# Fitting a minibinder to a Parvularcula heme-binding protein

A tryptophan on a helix of the target, a heme-binding protein from Parvularcula, lies against the strands of a 69-residue minibinder. All structures and outcomes here are model predictions, so experiments could show something different.

Target sequence: MISALAAAALALTVQTDAPRLNADSTLAIIEGCKAYAEENELAVAIAVLDDRLKMAGYLRMDGVRQGPADLAVKKAEYVASWGHETKVLAEAVGEGRLGWAMTTGGPSVEGGVPVYSDGVLLGSVGVSGAPAVEDAKCARAGIEKAGLRDSR

Starting binder: PELIYKFEEGDEFIEIWKLDTGNFNVLRQDGDDYFSELYSPEGKLLFFKKITKEEFEENVEFMRDLAAS

Structure prediction before any mutation:
């Protein structure tokens, strides 16, 4: 039989699971992207949603206009719904394959990136206000700062 | 994404894809009508759209390509 000490050690190992999307992770994502943006003289809006499509956090850097501010949220909502980054949609549209974009209404520009830990999608980051490639890099920098992954 | 169910016979078609979000995308043909639907893990309808045949074919291809990449 498994001793009580062995069972307790196993329970402690399980209880120290991979990070999940919480307030600390959300702040780290926002801070990491903001630092990236400032380092590159960019201004962006940053939206972080959980896996239930609820807003976990949002930051609109000074100077970001309403359009990009709203688009950051739409990018995050798309990823949290459909489970892949907006770059995939941007590439399909750029190749003339419009059907998915027409169906979903999803944003066909980079900057929406999934957040993973241990192969589990925890939520999403949406960034807008800079060139789309930089929006995506900002999201990835934030995810990396939080100790999380942008792929399975 | 993972294909978890497929049926195709005549003018009836369905593919159900489990997404990394845990949601399910259902791509469905019923006669001359075509649909894309999204359900939560609990079965709540999150998205529903009747689409054209052309959109449907591109949706099926998009999801299959995504799964293959």
């Amino acid at each position: 039989m498994i001793s009580a000490l062995a069972a307790a050690a196993l329970a402690l190992t399980v209880q120290t699971d991979a990070p999940r999307l919480n307030a600390d992770s959300t702040l780290a994502i926002i801070e990491g992207c903001k630092a990236y943006a400032e380092e590159n003289e960019l201004a962006v809006a940053i939206a972080v949603l959980d896996d239930r499509l609820k807003m976990a956090g949002y930051l609109r850097m000074d100077g970001v206009r309403q359009g990009p501010a709203d688009l950051a949220v739409k990018k995050a909502e798309y990823v949290a719904s459909w489970g892949h980054e907006t770059k995939v949609l941007a590439e399909a549209v750029g190749e003339g394959r419009l059907g998915w974009a027409m169906t979903t209404g999803g944003p066909s520009v980079e900057g929406g990136v999934p957040v993973y830990s241990d192969g589990v999608l925890l939520g999403s980051v949406g960034v807008s206000g800079a060139p789309a490639v930089e929006d995506a890099k900002c999201a990835r920098a934030g995810i990396e700062k939080a100790g999380l992954r942008d792929s399975r | 994404p993972e294909l978890i169910y497929k049926f195709e016979e005549g003018d009836e078609f369905i593919e159900i894809w489990k997404l990394d979000t845990g949601n399910f995308n259902v791509l469905r043909q019923d006669g001359d009508d075509y649909f894309s639907e999204l359900y939560s893990p609990e079965g709540k309808l999150l998205f529903f759209k009747k689409i054209t045949k052309e959109e449907f074919e591109e949706n099926v291809e998009f999801m299959r390509d995504l799964a293959a990449s």

That tryptophan, Trp82, meets binder Leu19, Asn25, Leu38 and Phe47. The binder's helix lies along target His84, Val88 and Trp100, while a binder loop reaches target Tyr116 and Arg152. Each round makes swaps in the incumbent, the best design so far, and is judged against it.

## Round 1

What does F62L do in the binder's helix?

Predicted affinity is much lower. Phe62 rests against target His84, Val88, Ala92 and Trp100, whereas leucine keeps only Val88 and Trp100, and the binder shifts. The smaller side chain probably cannot span this largely nonpolar patch.

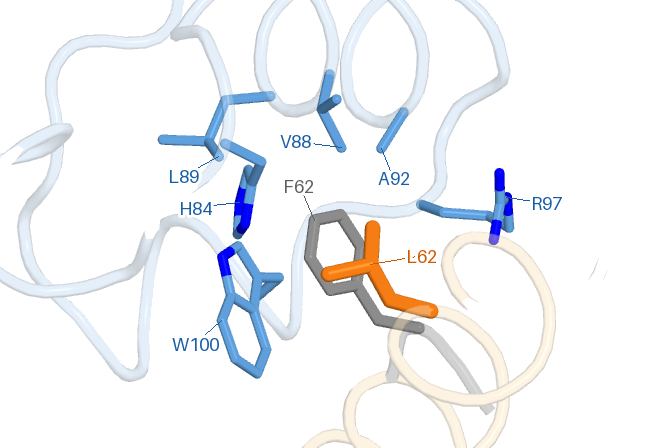
F62L, with the old side chain gray, the new one orange, and target residues including His84, Val88, Ala92 and Trp100 blue. In every panel, a dashed line is a polar contact in that particular model; some don't hold up in repeat predictions, and the text doesn't count them.

## Round 2

How do N23E and F62E fare together?

The pair is computed to be highly unfavorable, and no reliable binding arrangement emerges. Binder Asn23 had hydrogen-bonded to the backbone of target Ser81. Glutamate cannot donate such a bond, and at position 62 it brings charge to a nonpolar patch, so either swap could be responsible.

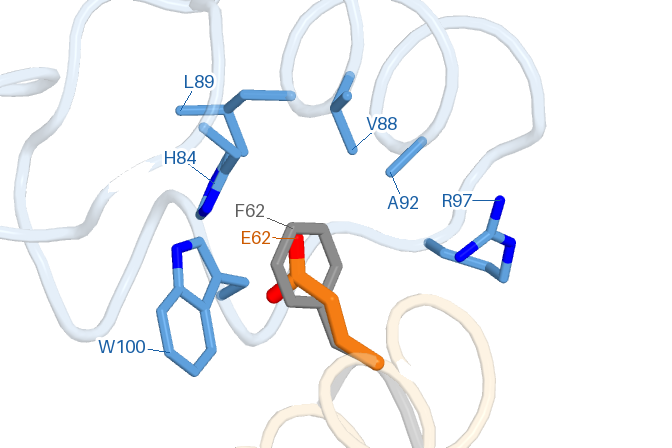
F62E overlaid on the earlier pose, near target His84, Val88, Ala92 and Trp100.

## Round 3

What follows from I14L with E55F?

Predicted affinity increases, and both swaps enter the incumbent. Binder position 14 makes no lasting target contact either way. In the helix, Glu55 touched target Met102, and Phe55 reaches Gly99 too. A ring plausibly suits methionine's nonpolar side chain, though neither swap is tested alone.

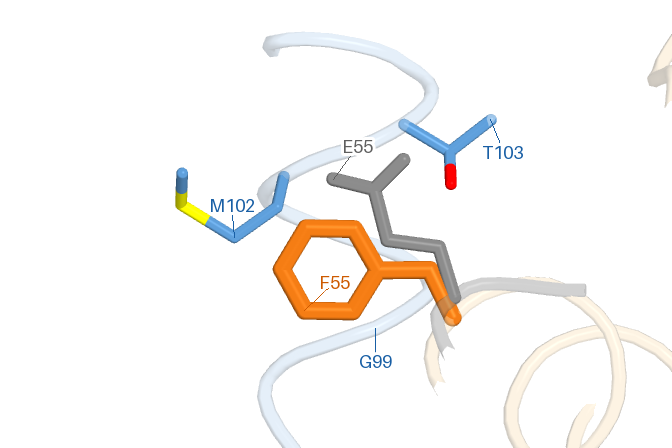
E55F beside target Gly99, Met102 and Thr103.

## Round 4

How does the binder respond to D20N and N59Q?

It is expected to be a far weaker binder, with no dependable placement. Binder Asp20 had a salt bridge to target Arg152 and a hydrogen bond to Tyr116, while binder Asn59 bonded to target Thr103 and the Gly99 backbone. Either the lost charge or the longer amide might disrupt these links.

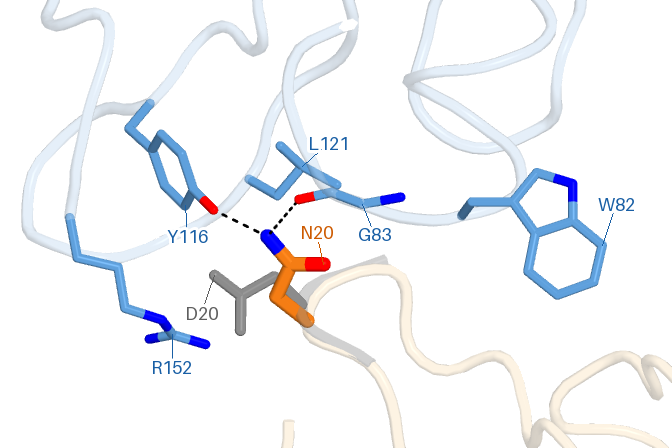
D20N near target Tyr116, Leu121 and Arg152.

## Round 5

What about D20E with L66V?

Predicted affinity decreases sharply. Glu20 keeps the charge but only grazes target Tyr116, Leu121 and Arg152, without the salt bridge or hydrogen bond. Val66 merely brushes target His84, where leucine sat firmly. Side-chain length may matter at both positions.

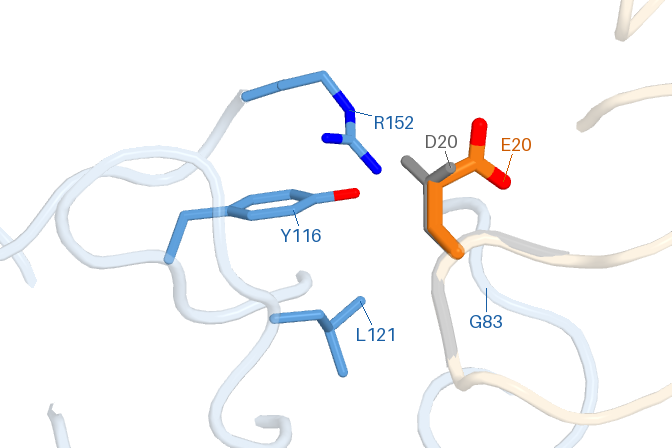
D20E with target Gly83, Tyr116, Leu121 and Arg152.

## Round 6

Where do L19I and D20T lead?

Predicted affinity is far lower, and the binder cannot be placed with confidence. Leu19 had leaned on target Trp82, and isoleucine branches differently. Threonine lacks the charge that paired Asp20 with target Arg152. Every replacement of Asp20 so far has a companion swap, so its importance remains an inference.

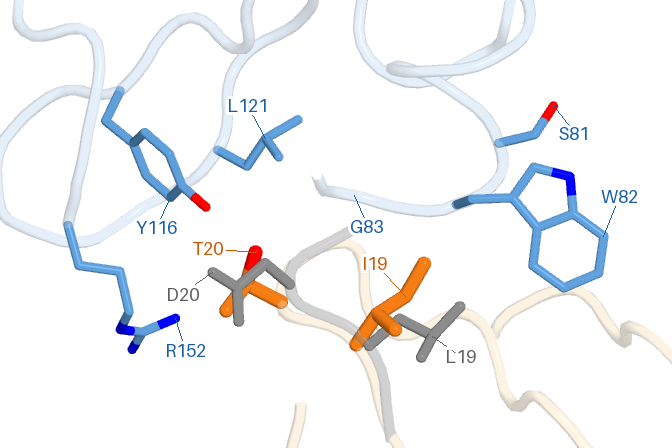
L19I and D20T overlaid on the earlier pose, near target Trp82, Tyr116 and Arg152.

## Round 7

What is the effect of I51Y plus L66M?

The combination is computed to be very unfavorable. Tyr51 still meets target Thr103, and Met66 touches target Val88 as well as His84. Elsewhere, binder Asn59 moves its backbone bond from target Gly99 to Trp100 and sits less closely against Thr103. These modest changes do not explain so large a loss.

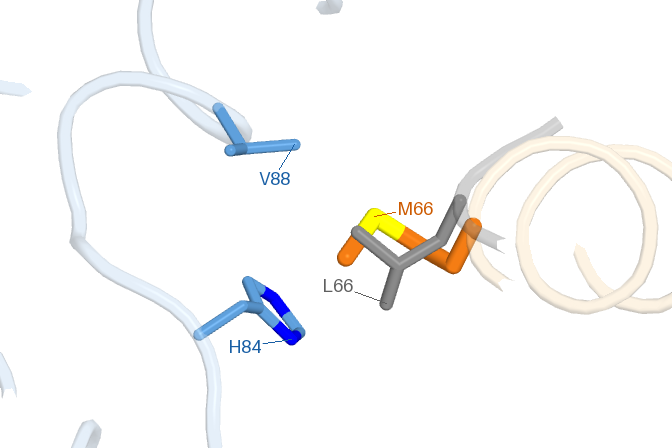
L66M beside target His84 and Val88.

## Round 8

What happens with L38E on a binder strand?

Predicted affinity decreases steeply. Leu38 lay against target Ser81 and Trp82, but glutamate retains only Trp82, and binder Thr21 and Asn23 lose their hydrogen bonds to the Ser81 backbone. A partly buried charge may unsettle its neighbors.

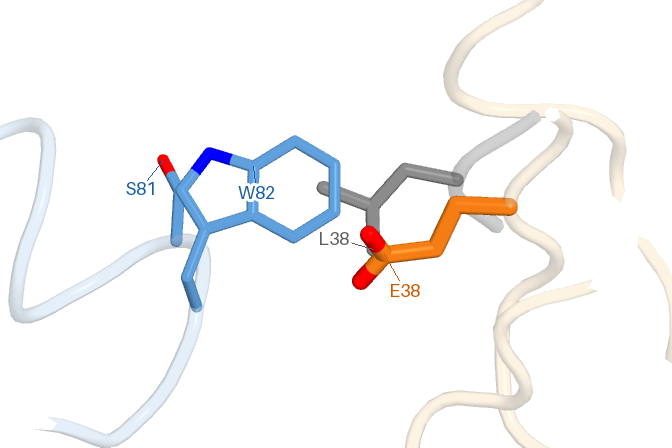
L38E next to target Ser81 and Trp82.

## Round 9

How does N59L compare with the incumbent?

A much weaker binder is expected. Leucine fits against target Gly99, Trp100 and Thr103, but cannot make asparagine's hydrogen bonds to Thr103 and the target backbone. Since the side chains are similar in size, the missing polar group is the likely cause.

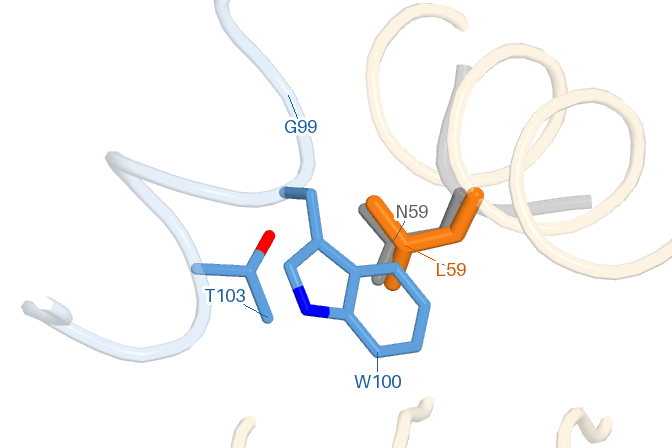
N59L among target Gly99, Trp100 and Thr103.

## Round 10

What does L66P do near the helix's end?

Predicted affinity is far lower. Proline gives up leucine's contact with target His84 and only skims Val88 and Arg97. The binder shifts, and its Phe62 leaves target Ala92. Proline lacks the backbone hydrogen used in helical bonding, so local distortion is plausible.

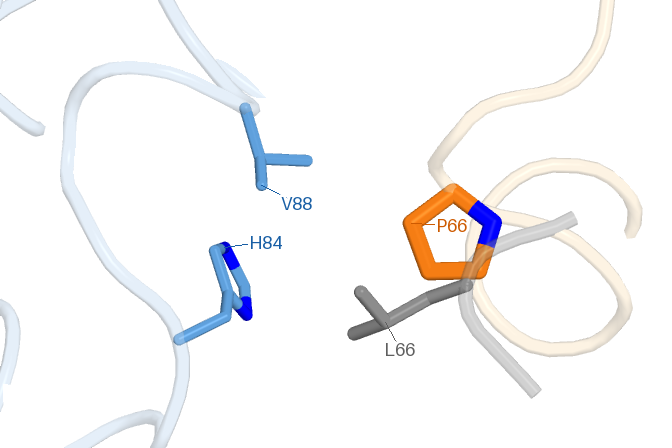
L66P near target His84 and Val88.

## Round 11

How does S36N play out on a binder strand?

The swap is computed to be favorable and joins the incumbent. Ser36 hardly reached target Trp82 and Thr103, while Asn36 settles against Thr103. No new hydrogen bond appears, so the larger side chain probably helps by filling space.

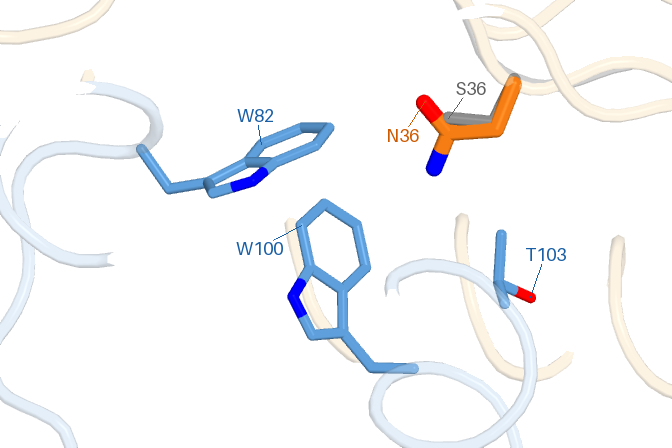
S36N with target Trp82, Trp100 and Thr103.

## Round 12

What comes of N59R?

Predicted affinity decreases greatly, and no convincing complex forms. Asn59 had fitted against target Trp100 while bonding to Thr103 and the Gly99 backbone. Arginine can donate hydrogen bonds, but its length and charge probably do not suit this spot.

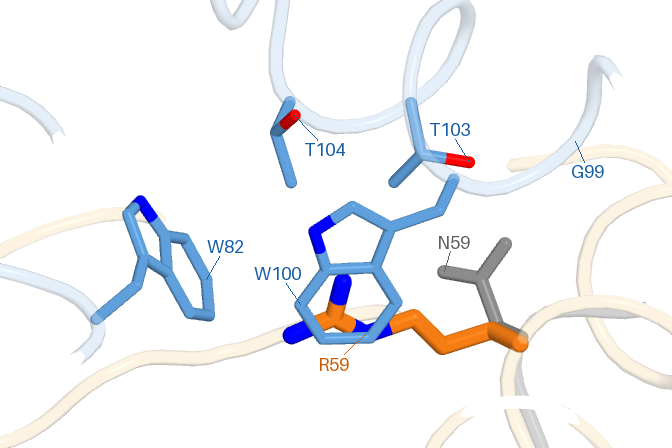
N59R overlaid on the earlier pose, near target Gly99, Trp100 and Thr103.

## Round 13

What do Q29R and K49R do together?

Predicted affinity is higher, and both swaps are carried forward. Binder position 29 has no steady target contact before or after. In the incumbent, Lys49 simply rested on target Thr103, whereas Arg49 also hydrogen-bonds to the backbone of Met102 and Thr103. Binder Asn59 meanwhile switches its backbone bond from target Gly99 to Trp100. Arginine's broad array of donors may explain the gain, although Q29R could contribute.

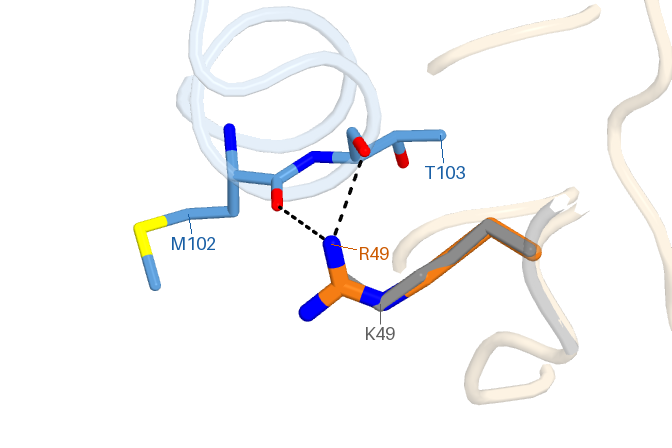
K49R beside target Met102 and Thr103.

## Round 14

How do N25W and R49M affect the design?

It is expected to be a much weaker binder. Trp25 keeps asparagine's contact with target Trp82 and adds Trp100 and Thr103, but Met49 loses arginine's backbone bonds. Binder Thr21 and Asn23 also lose theirs to target Ser81. The added nonpolar contact apparently cannot compensate.

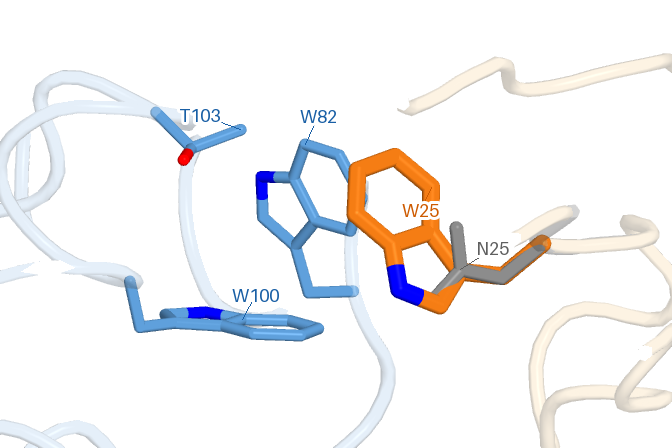
N25W with the old binder overlaid on the new pose, near target Trp82, Trp100 and Thr103.

## Round 15

What results from F47Q?

This swap is computed to be strongly unfavorable. Phe47 spanned target Trp82, Thr103 and Thr104, which glutamine scarcely reaches. Binder Leu38 also loses target Ser81, and binder Arg49 its bond to target Met102. The ring seems to support the contacts around it.

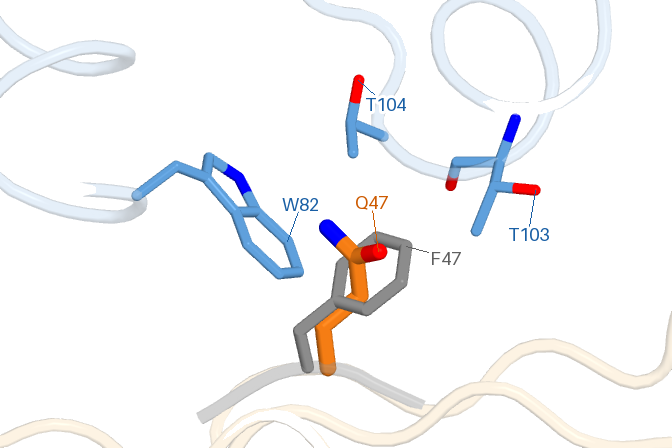
F47Q among target Trp82, Thr103 and Thr104.

## Round 16

How does T21K fare in the binder's loop?

Predicted affinity is much lower, and the binder's position becomes uncertain. Thr21 nestled against target Ala80 and Leu121 while bonding to the Ser81 backbone. A long, charged lysine probably cannot fit the same niche.

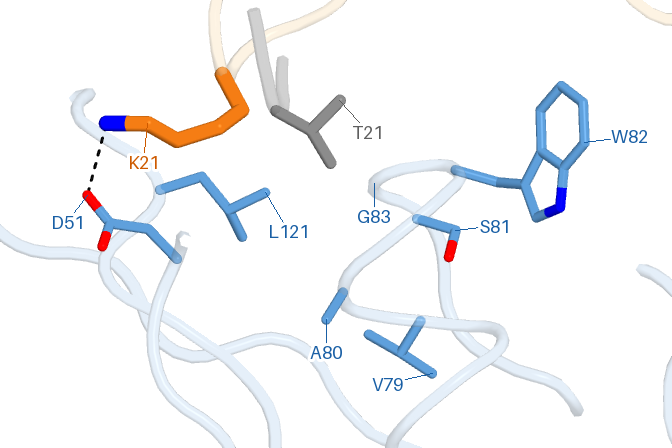
T21K near target Ala80, Ser81 and Leu121.

## Round 17

What happens when L38F accompanies R49K?

Predicted affinity decreases by a wide margin. Phe38 touches target Ser81 and Trp82, as leucine did, while Lys49 bonds to the backbone of target Thr103 but no longer to Met102. That lost bond or the ring's bulk could matter, and the contacts do not settle which.

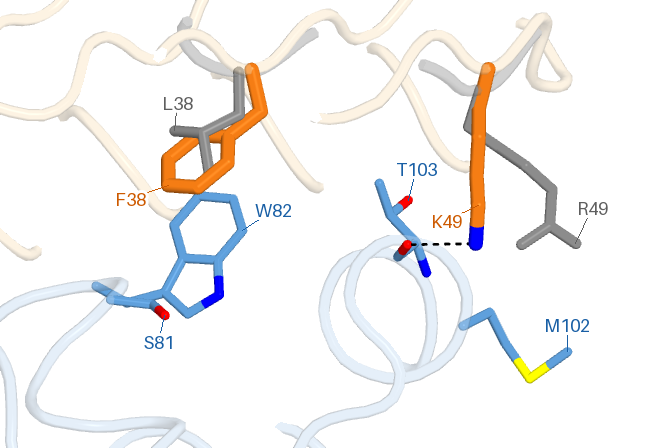
L38F and R49K with the old binder overlaid on the new pose, near target Ser81, Trp82, Met102 and Thr103.

## What this target wants

The best design is the incumbent from round 13, carrying I14L, Q29R, S36N, K49R and E55F. Its interface is confidently modelled, and its predicted affinity is far higher than the starting binder's.

Final binder: PELIYKFEEGDEFLEIWKLDTGNFNVLRRDGDDYFNELYSPEGKLLFFRKITKEFFEENVEFMRDLAAS

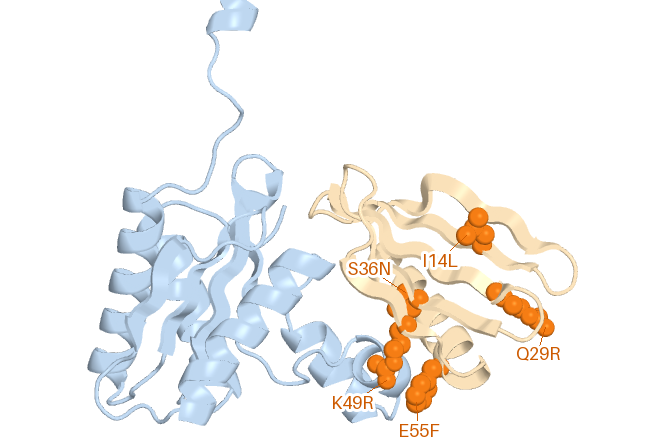
The final complex, with the target pale blue, the binder pale orange, and side chains that differ from the start as orange spheres.

The predictions favor nonpolar cover around the target's Trp82 and Trp100. On the binder, that means aromatic Phe47 and aliphatic Leu38 against the first, and aromatic Phe62 against the second, with Leu66 nearby on target His84 and Val88. Binder Phe55 beside target Met102 also appears suitable, though it arrives with a companion swap.

They also favor polar groups with a precise reach. Binder Asp20 pairs with target Tyr116 and Arg152, and binder Thr21 and Asn23 hold the target's Ser81 backbone. Around target Thr103, the binder does best with compact amides at 36 and 59 and, apparently, an arginine at 49 that bonds to the backbone.

The same predictions argue against removing the rings at binder positions 47 and 62, adding charge at 21, 38 or 59, making 59 nonpolar, or placing proline at 66. Extra contact alone is a poor guide, since designs that gain it while losing established hydrogen bonds can have much lower predicted affinity.